Q: The target is the bacterial biotin carboxyl carrier protein of acetyl-CoA carboxylase: MSTRTDNLLPVEAVEQLCDLMEERGLAEVEISQGEMSIRIRRAIDATVSAPLLNQSPVDAPTSEHATGDPSEMATGDDVIASPMPGMFYRSAFPEDPPFVQVGETISVGDTICLIEAMKIFNEVQVEFSCQIVEVLVDNVTAVEFGQPLFQVKRI

The starting antibody Fv, with VH and VL each numbered sequentially, is: VH: EVQLLESGPELVRLGASVKVSCKASGYTFTDHFMYWVKQSHGKSLEWIGYIYAGNGHASYNQKFKGKATLTVDKSSSTAFMHLNSLTSEDSAVYYCARTSYDAPTDDETMYWGQGTSVTVSS VL: DIVMTQAAPSVPVTPGESVSISCRSSKSLVHSRGRILLYWFLQRPGQSPQLLIYRNSNRVSGVPDRFSGSGSGTAFTLRISKVEAEDVGVYYCMQGLLMTATFGGGTKLDVK

Here is the predicted structure of the unmutated complex.
């Protein structure tokens, strides 16, 4: 894995990221280094390379993964959900005080948790002022995209 | 009383591997993280990584990815650090450490093992 | 990566005098809601490190009140008033931002 600075052309980096995406089955990857940011999103190519046996209509709606009524996950009006799959952390450093505790009022832009995905710690920031009603996920627990993390009350 | 007892000094050859242990007592091992820290002779401290003892999830300083592997054994309340492909730059004292945060009082403290000296010889 | 710099590798001091130890970070350590993720450690000769100050200005229980931490942004100070012989050792600052940690190079307090 030795690379020279003069070999860090964007094309080579993109190729390596695409290989990683294929190996891991990722839909999107973004890497930032200094001023440079490379973002790659996998295209949906089902229309180009998806021949259908039995020739059913390609655009027929597939059933959604039906789950229980999502509104039943929260007792209040608002829930803050995970923006990505990953590992959930409540604090900036292990065993430091949590970013937020039940009963606290927080403002737009405040960090509420971290999600570790692809070895990167992503801050989740609130988009509205709210009071924390309940923390729905234990620290250091795997979460999925859209999984409720906090029950809140908008202010 | 919280105590962290590390394994004894290690003298190992270039290219070999070593496994350092950290036996925990005086608290519920599975409720806490364990940190590992390297200190080369006459130099500062370097964070290696941490592991949550409850589920074995570990996170590493990028510098130590591929060099160190952290594990735990819940039944013996023991954390382990495995170092592979040893070079002279791996000669150091290695510490395990654990923080404690008390939410009601907002107090924080930290407990350290006594350190394990690893010496890599040619 | 956040770089932590302690410009003075050692500071001589006479017992009873006061001393200040400086630490700088390459990035602000003021995080969400004003928390300052800066920590101070002491390592006495032949001993493991010990935490003295957490989150910039909070003393660990049992640490004498002659130790105090202050600062904000990228510049931090550990002050030791009325230095005692037991205060000999190397003092390290550390940042603990976003599940990472980086130590400064250390400042040796050379008590005469």
């Amino acid at each position: 894995m030795s690379t020279r600075t003069d070999n860090l052309l964007p094309v080579e980096a993109v190729e390596q990221l695409c290989d990683l995406m294929e190996e891991r089955g990722l839909a999107e990857v973004e890497i930032s280094q200094g001023e440079m940011s490379i973002r790659i999103r996998r295209a949906i190519d089902a229309t180009v390379s998806a021949p259908l046996l039995n020739q059913s209509p390609v655009d027929a709606p597939t059933s959604e993964h039906a789950t229980g009524d999502p509104s039943e996950m929260a007792t209040g009006d608002d829930v803050i959900a995970s923006p990505m799959p990953g590992m959930f952390y409540r604090s900036a450093f292990p065993e430091d005080p949590p970013f937020v505790q039940v009963g606290e009022t927080i403002s737009v832009g405040d960090t509420i948790c971290l999600i570790e995905a692809m070895k990167i710690f992503n801050e989740v920031q609130v988009e509205f002022s709210c009071q924390i009603v309940e923390v729905l996920v234990d620290n250091v627990t795997a979460v999925e995209f859209g999984q409720p993390l906090f029950q809140v009350k908008r202010i | 009383e919280v105590q962290l007892l590390e394994s004894g000094p290690e003298l190992v050859r270039l290219g070999a591997s070593v496994k350092v242990s950290c036996k925990a007592s005086g608290y519920t091992f599975t409720d806490h993280f364990m940190y590992w820290v390297k200190q080369s002779h006459g130099k500062s401290l370097e964070w290696i990584g941490y592991i949550y003892a409850g589920n074995g999830h570990a996170s590493y300083n990028q510098k130590f990815k591929g060099k160190a592997t952290l594990t735990v054994d819940k039944s013996s309340s023991t954390a382990f650090m495995h170092l592979n492909s040893l070079t002279s730059e791996d000669s150091a004292v290695y510490y395990c450490a654990r923080t404690s945060y008390d939410a009601p009082t907002d107090d924080e403290t930290m407990y350290w093992g006594q350190g394990t000296s690893v010496t890599v010889s040619s | 990566d956040i770089v932590m710099t302690q410009a003075a590798p050692s500071v001589p001091v006479t017992p009873g005098e006061s001393v200040s130890i400086s630490c700088r970070s390459s990035k602000s350590l003021v995080h969400s809601r004003g928390r300052i993720l800066l920590y101070w450690f002491l390592q006495r000769p032949g001993q493991s490190p010990q935490l003295l100050i957490y989150r910039n200005s909070n003393r660990v229980s049992g640490v004498p009140d002659r130790f105090s931490g202050s600062g904000s942004g990228t510049a931090f100070t550990l002050r030791i008033s009325k230095v005692e012989a037991e205060d000999v050792g190397v003092y390290y600052c550390m940042q603990g931002l976003l599940m990472t940690a980086t130590f400064g190079g250390g400042t040796k307090l050379d008590v005469k």

A: Every structure and change in binding described here is predicted rather than measured.

Q: What does proline in place of VL Ala101 do?

A: It is expected to make no real difference, so the parent, the best design so far, stays. Either residue rests against target Phe93, and an added contact between VL Thr100 and target Phe121 brings no evident benefit.

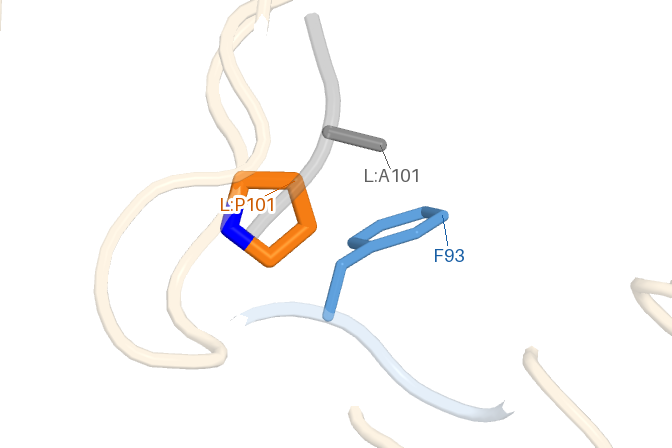
Proline (orange) in place of VL Ala101 (gray), with target Phe93 (blue). Only one of the repeated predictions is pictured each time, with dashes for its possible hydrogen bonds; some don't hold up in repeat predictions, and the text doesn't count them.

Q: What about valine in place of VH Tyr50, with tyrosine in place of VL Arg33?

A: The pair is expected to hurt badly and is dropped. In the parent, VH Tyr50 touches target Pro94, while VL Arg33 forms a salt bridge with target Glu104 and hydrogen-bonds to the target's Phe99 backbone. The variant cannot be placed reliably, and neither substitution can be singled out.

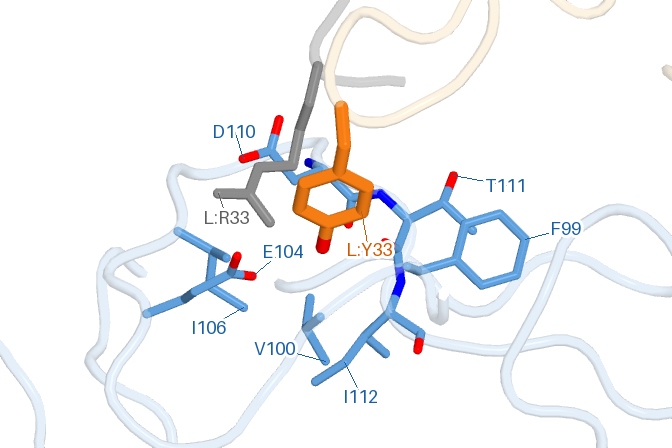
Tyrosine in place of VL Arg33, overlaid on the parent's pose near target Phe99, Glu104 and Asp110.

Q: And phenylalanine in place of VL Leu37?

A: Predicted binding holds level, and the parent stays. Leucine only grazes target Ala92 and Asp96; the larger ring sits more fully against that alanine, apparently to little effect.

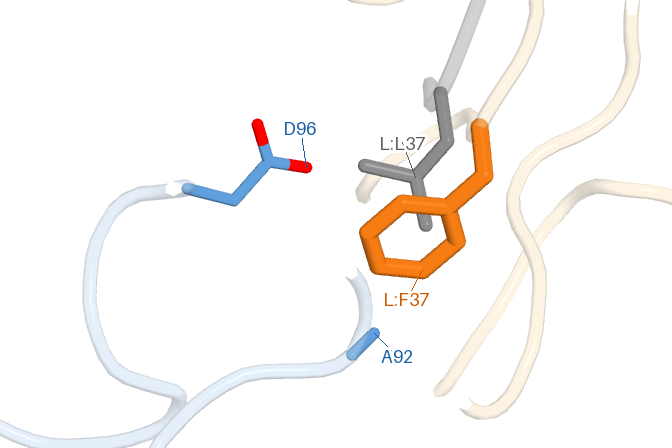
Phenylalanine in place of VL Leu37, with target Ala92 and Asp96.

Q: How do leucine in place of VL His31 and lysine in place of VL Tyr39 fare?

A: Together they are expected to help, and both enter the parent. Lysine turns a hydrogen bond with target Asp96 into a salt bridge. Leucine keeps histidine's contact with target Phe99 but loses target Thr111 and Glu123, while VL Arg33 gains a salt bridge to target Asp110. Better charge pairing with this acidic surface may be the reason, though neither substitution is tested alone.

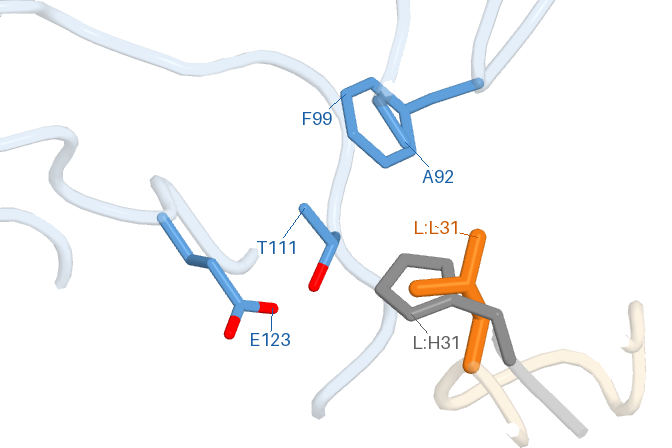
Leucine in place of VL His31, with target Phe99, Thr111 and Glu123.

Q: What comes of lysine in place of VH Tyr52?

A: Little change is expected, so tyrosine stays. Both side chains lie against target Val140, although with lysine VH Phe33 loses contact with target Tyr89.

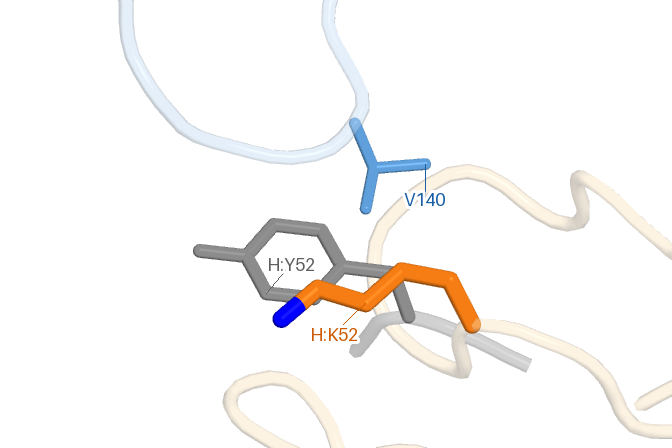
Lysine in place of VH Tyr52, with target Val140.

Q: And proline in place of VH Tyr101?

A: This step is expected to hurt and is not kept. Tyrosine lies against target Pro97 and Pro98 and hydrogen-bonds to target Gln101. Proline makes no lasting contact, probably because it lacks the reach.

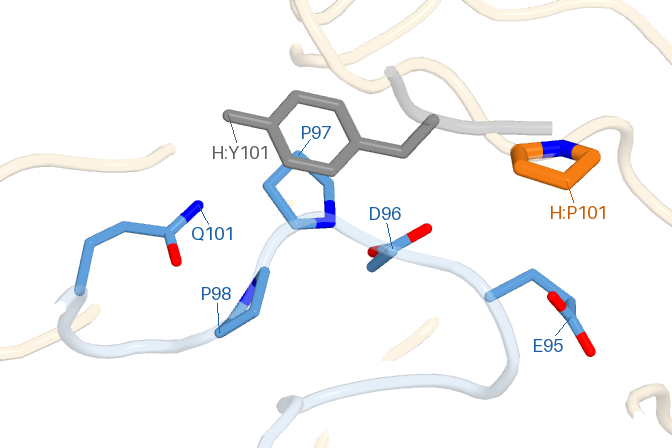
Proline in place of VH Tyr101, with target Pro97, Pro98 and Gln101.

Q: What about glycine in place of both VH His57 and VL Met99?

A: That is expected to hurt severely, so the parent stands. The histidine hydrogen-bonds to target Tyr89 and Glu116, and the methionine nestles among target Tyr89, Phe93, Pro94, Leu114 and Phe121. No dependable pose emerges for the variant. Removing both side chains and loosening their loops plausibly explains the result.

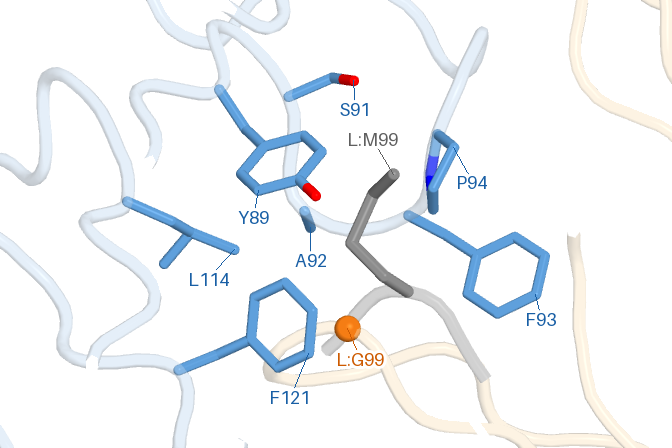
Glycine in place of VL Met99, with target Tyr89, Phe93, Pro94 and Phe121.

Q: Suppose there is arginine in place of VH Tyr101 and glutamine in place of VL Leu98?

A: Predicted binding falls sharply, and both are discarded. The tyrosine covers target Pro97 and Pro98, and the leucine touches target Leu114 and Glu123. Flexible polar side chains may suit these spots poorly, but the variant's placement is too uncertain to tell.

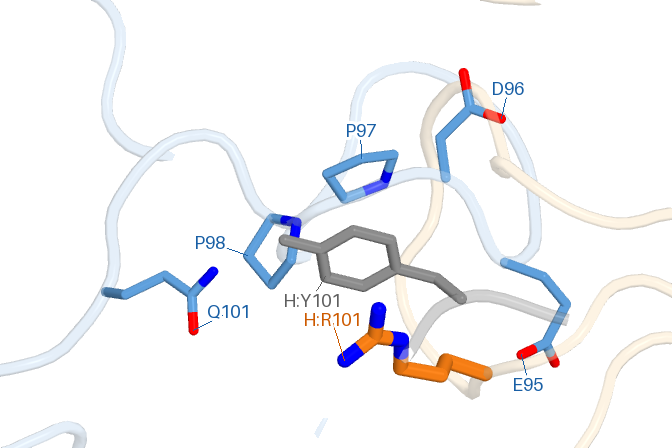
Arginine in place of VH Tyr101, overlaid on the parent's pose near target Pro97 and Pro98.

Q: How about isoleucine in place of VH Tyr50, with valine in place of VH Ser59?

A: The expected effect is neutral, and neither is kept. Isoleucine preserves the contact with target Pro94, and valine meets target Phe121, which serine only brushes. In this pairing, at least, VH position 50 can do without a ring.

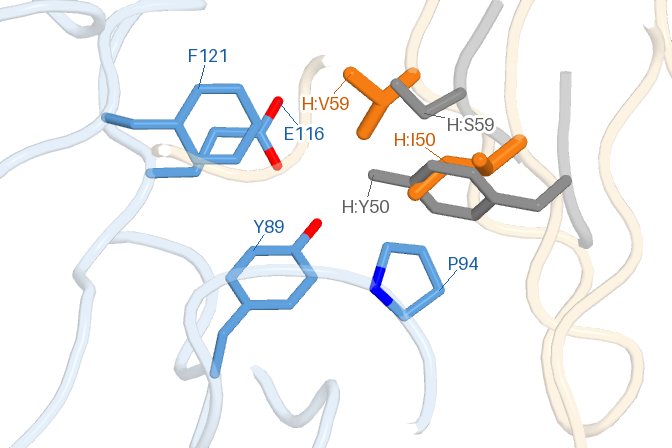
Isoleucine in place of VH Tyr50 and valine in place of VH Ser59, with target Pro94 and Phe121.

Q: And phenylalanine in place of VL Leu98?

A: It is expected neither to help nor to hurt, so leucine remains. The backbone hydrogen bond to target Ala92 and the contacts with target Leu114 and Glu123 all persist.

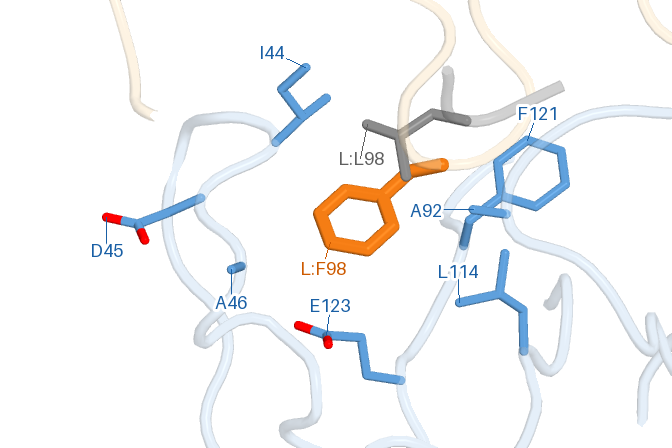
Phenylalanine in place of VL Leu98, with target Ala92, Leu114 and Glu123.

Q: What does asparagine in place of VH Thr99 do?

A: This substitution is expected to help and joins the parent. Asparagine keeps the hydrogen bond to the target's Pro94 backbone, adds one to target Asp96 and touches target Glu95. Its amide seems able to link more of this loop than threonine's hydroxyl can.

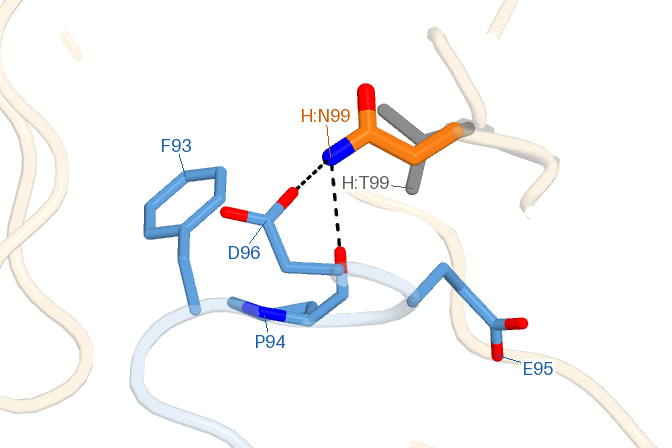
Asparagine in place of VH Thr99, with target Pro94, Glu95 and Asp96.

Q: What about phenylalanine in place of VH Glu108?

A: No appreciable change is expected, and the parent stays. The ring removes a negative charge beside target Asp96 and rests on that residue and target Pro97. However, VH Tyr101 loses contact with target Asp96 and VL Arg33 loses its salt bridge to target Asp110, perhaps offsetting any gain.

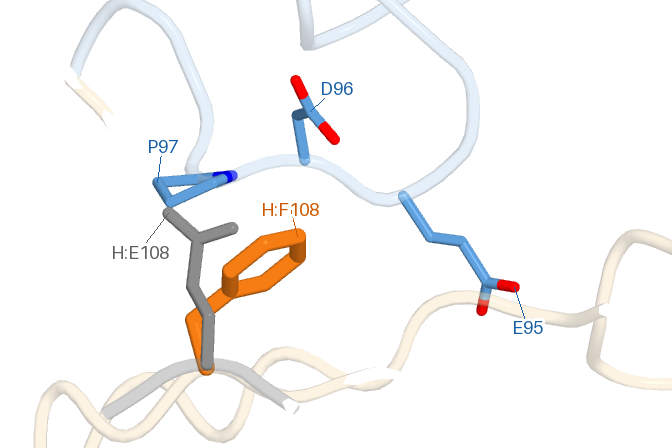
Phenylalanine in place of VH Glu108, with target Asp96 and Pro97.

Q: And lysine in place of VL Leu37?

A: Lysine is expected to hurt and is left out. It forms a salt bridge with target Asp96 where leucine hardly reaches the target, but hydrogen bonds from VH Tyr101, VL Arg33 and VL Arg35 disappear. With VL Lys39 already pairing with that aspartate, another lysine may mainly disturb its neighbours.

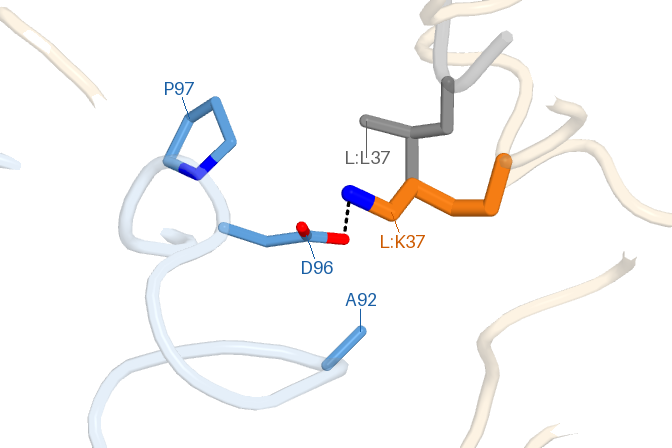
Lysine in place of VL Leu37, with target Ala92, Asp96 and Pro97.

Q: How does threonine in place of VH Arg98 fare?

A: It is expected to hurt, so arginine stays. Both residues merely skim target Glu95, but VH Asn99 loses its hydrogen bond to target Asp96. The arginine may act indirectly, by shaping its own loop.

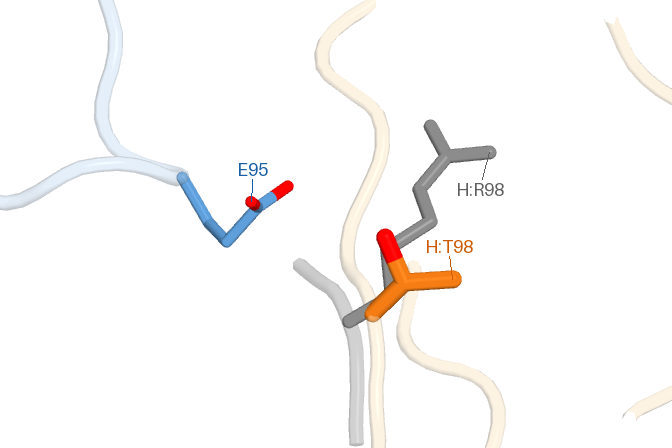
Threonine in place of VH Arg98, with target Glu95.

Q: What follows from arginine in place of VH Tyr50 and glutamine in place of VL Arg33?

A: This step is expected to hurt greatly and is set aside. Glutamine reaches the target's Thr111 backbone but forfeits the salt bridges to target Glu104 and Asp110. The new arginine touches target Pro94 and Phe121, while VH Phe33 lets go of target Glu95. Losses on either chain could be responsible.

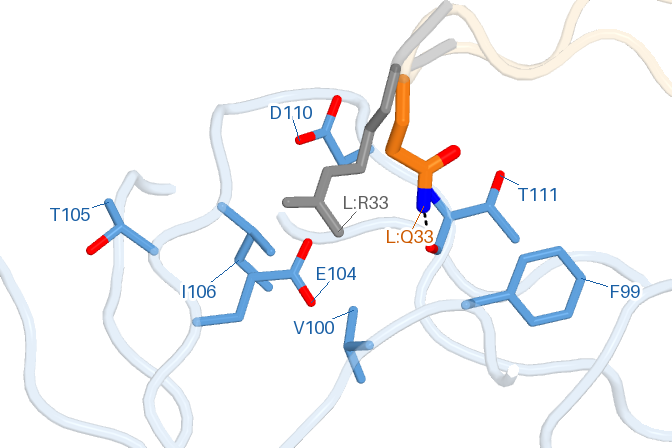
Glutamine in place of VL Arg33, with target Glu104, Asp110 and Thr111.

Q: And leucine in place of VH Glu108?

A: Leucine is expected to help and is carried forward. It removes the like charge near target Asp96 and lies against that residue and target Pro97, while VL Arg35 gains a salt bridge to target Glu104. Since phenylalanine also removes the charge without a predicted gain, leucine's smaller shape may matter too.

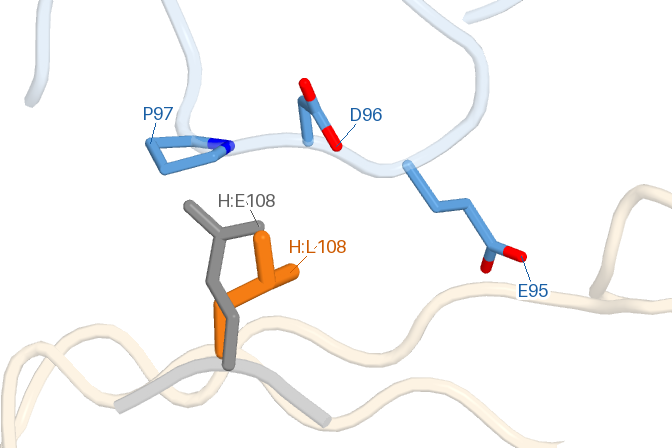
Leucine in place of VH Glu108, with target Asp96 and Pro97.

Q: What about valine in place of VH Tyr50, with aspartate in place of VH Asn99?

A: Together they are expected to hurt a great deal, and the parent stays. The variant has no trustworthy pose. Valine cannot make tyrosine's hydrogen bond to target Tyr89, and aspartate would put negative charge where asparagine meets target Glu95 and Asp96. Either could contribute.

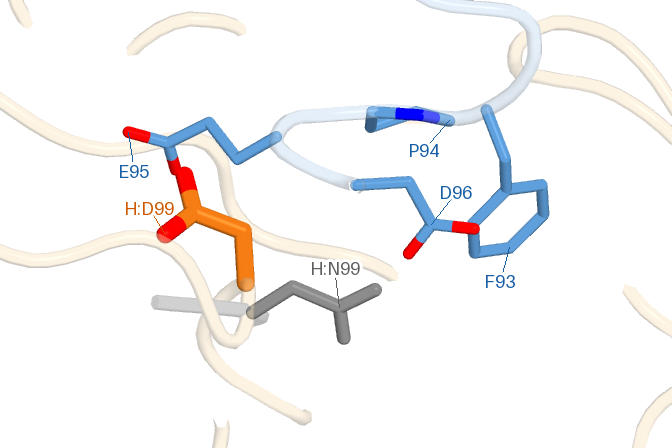
Aspartate in place of VH Asn99, overlaid on the parent's pose near target Glu95 and Asp96.

Q: Which design is best overall?

A: The one carrying VH Asn99 and Leu108 with VL Leu31 and Lys39, which is predicted to bind far better than the start: VH: EVQLLESGPELVRLGASVKVSCKASGYTFTDHFMYWVKQSHGKSLEWIGYIYAGNGHASYNQKFKGKATLTVDKSSSTAFMHLNSLTSEDSAVYYCARNSYDAPTDDLTMYWGQGTSVTVSS VL: DIVMTQAAPSVPVTPGESVSISCRSSKSLVLSRGRILLKWFLQRPGQSPQLLIYRNSNRVSGVPDRFSGSGSGTAFTLRISKVEAEDVGVYYCMQGLLMTATFGGGTKLDVK

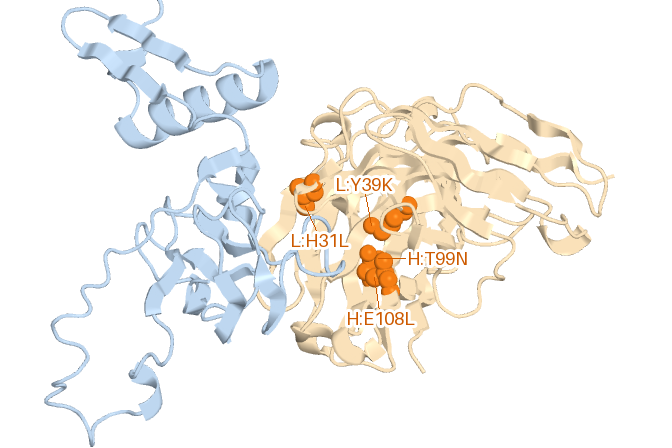
The final complex, with the target pale blue, the binder pale orange and the substituted side chains as orange spheres.

Q: What does this target want from a binder?

A: Around the target's loop from Phe93 to Pro98, the predictions favor hydrogen-bond donors for the acids and nonpolar surfaces for the rings: an amide at VH 99, tyrosine at VH 101 and a medium-sized hydrophobic side chain at VH 108. They also favor lysine at VL 39, facing target Asp96, in combination with leucine at VL 31.

In the modelled interface, VH Phe33 and VL Met99 cover target Tyr89 and Pro94, VH His57 hydrogen-bonds to target Tyr89 and Glu116, and VL Arg33 and Arg35 supply positive charge for target Glu104. VL 98 accepts leucine or phenylalanine.

The predictions argue against proline at VH 101, lysine at VL 37 and threonine at VH 98. On the weaker evidence of paired substitutions, they also discourage replacing VL Arg33, reducing VH His57 and VL Met99 to glycine, putting valine or arginine at VH 50, combining VH Arg101 with VL Gln98, and placing an acid at VH 99.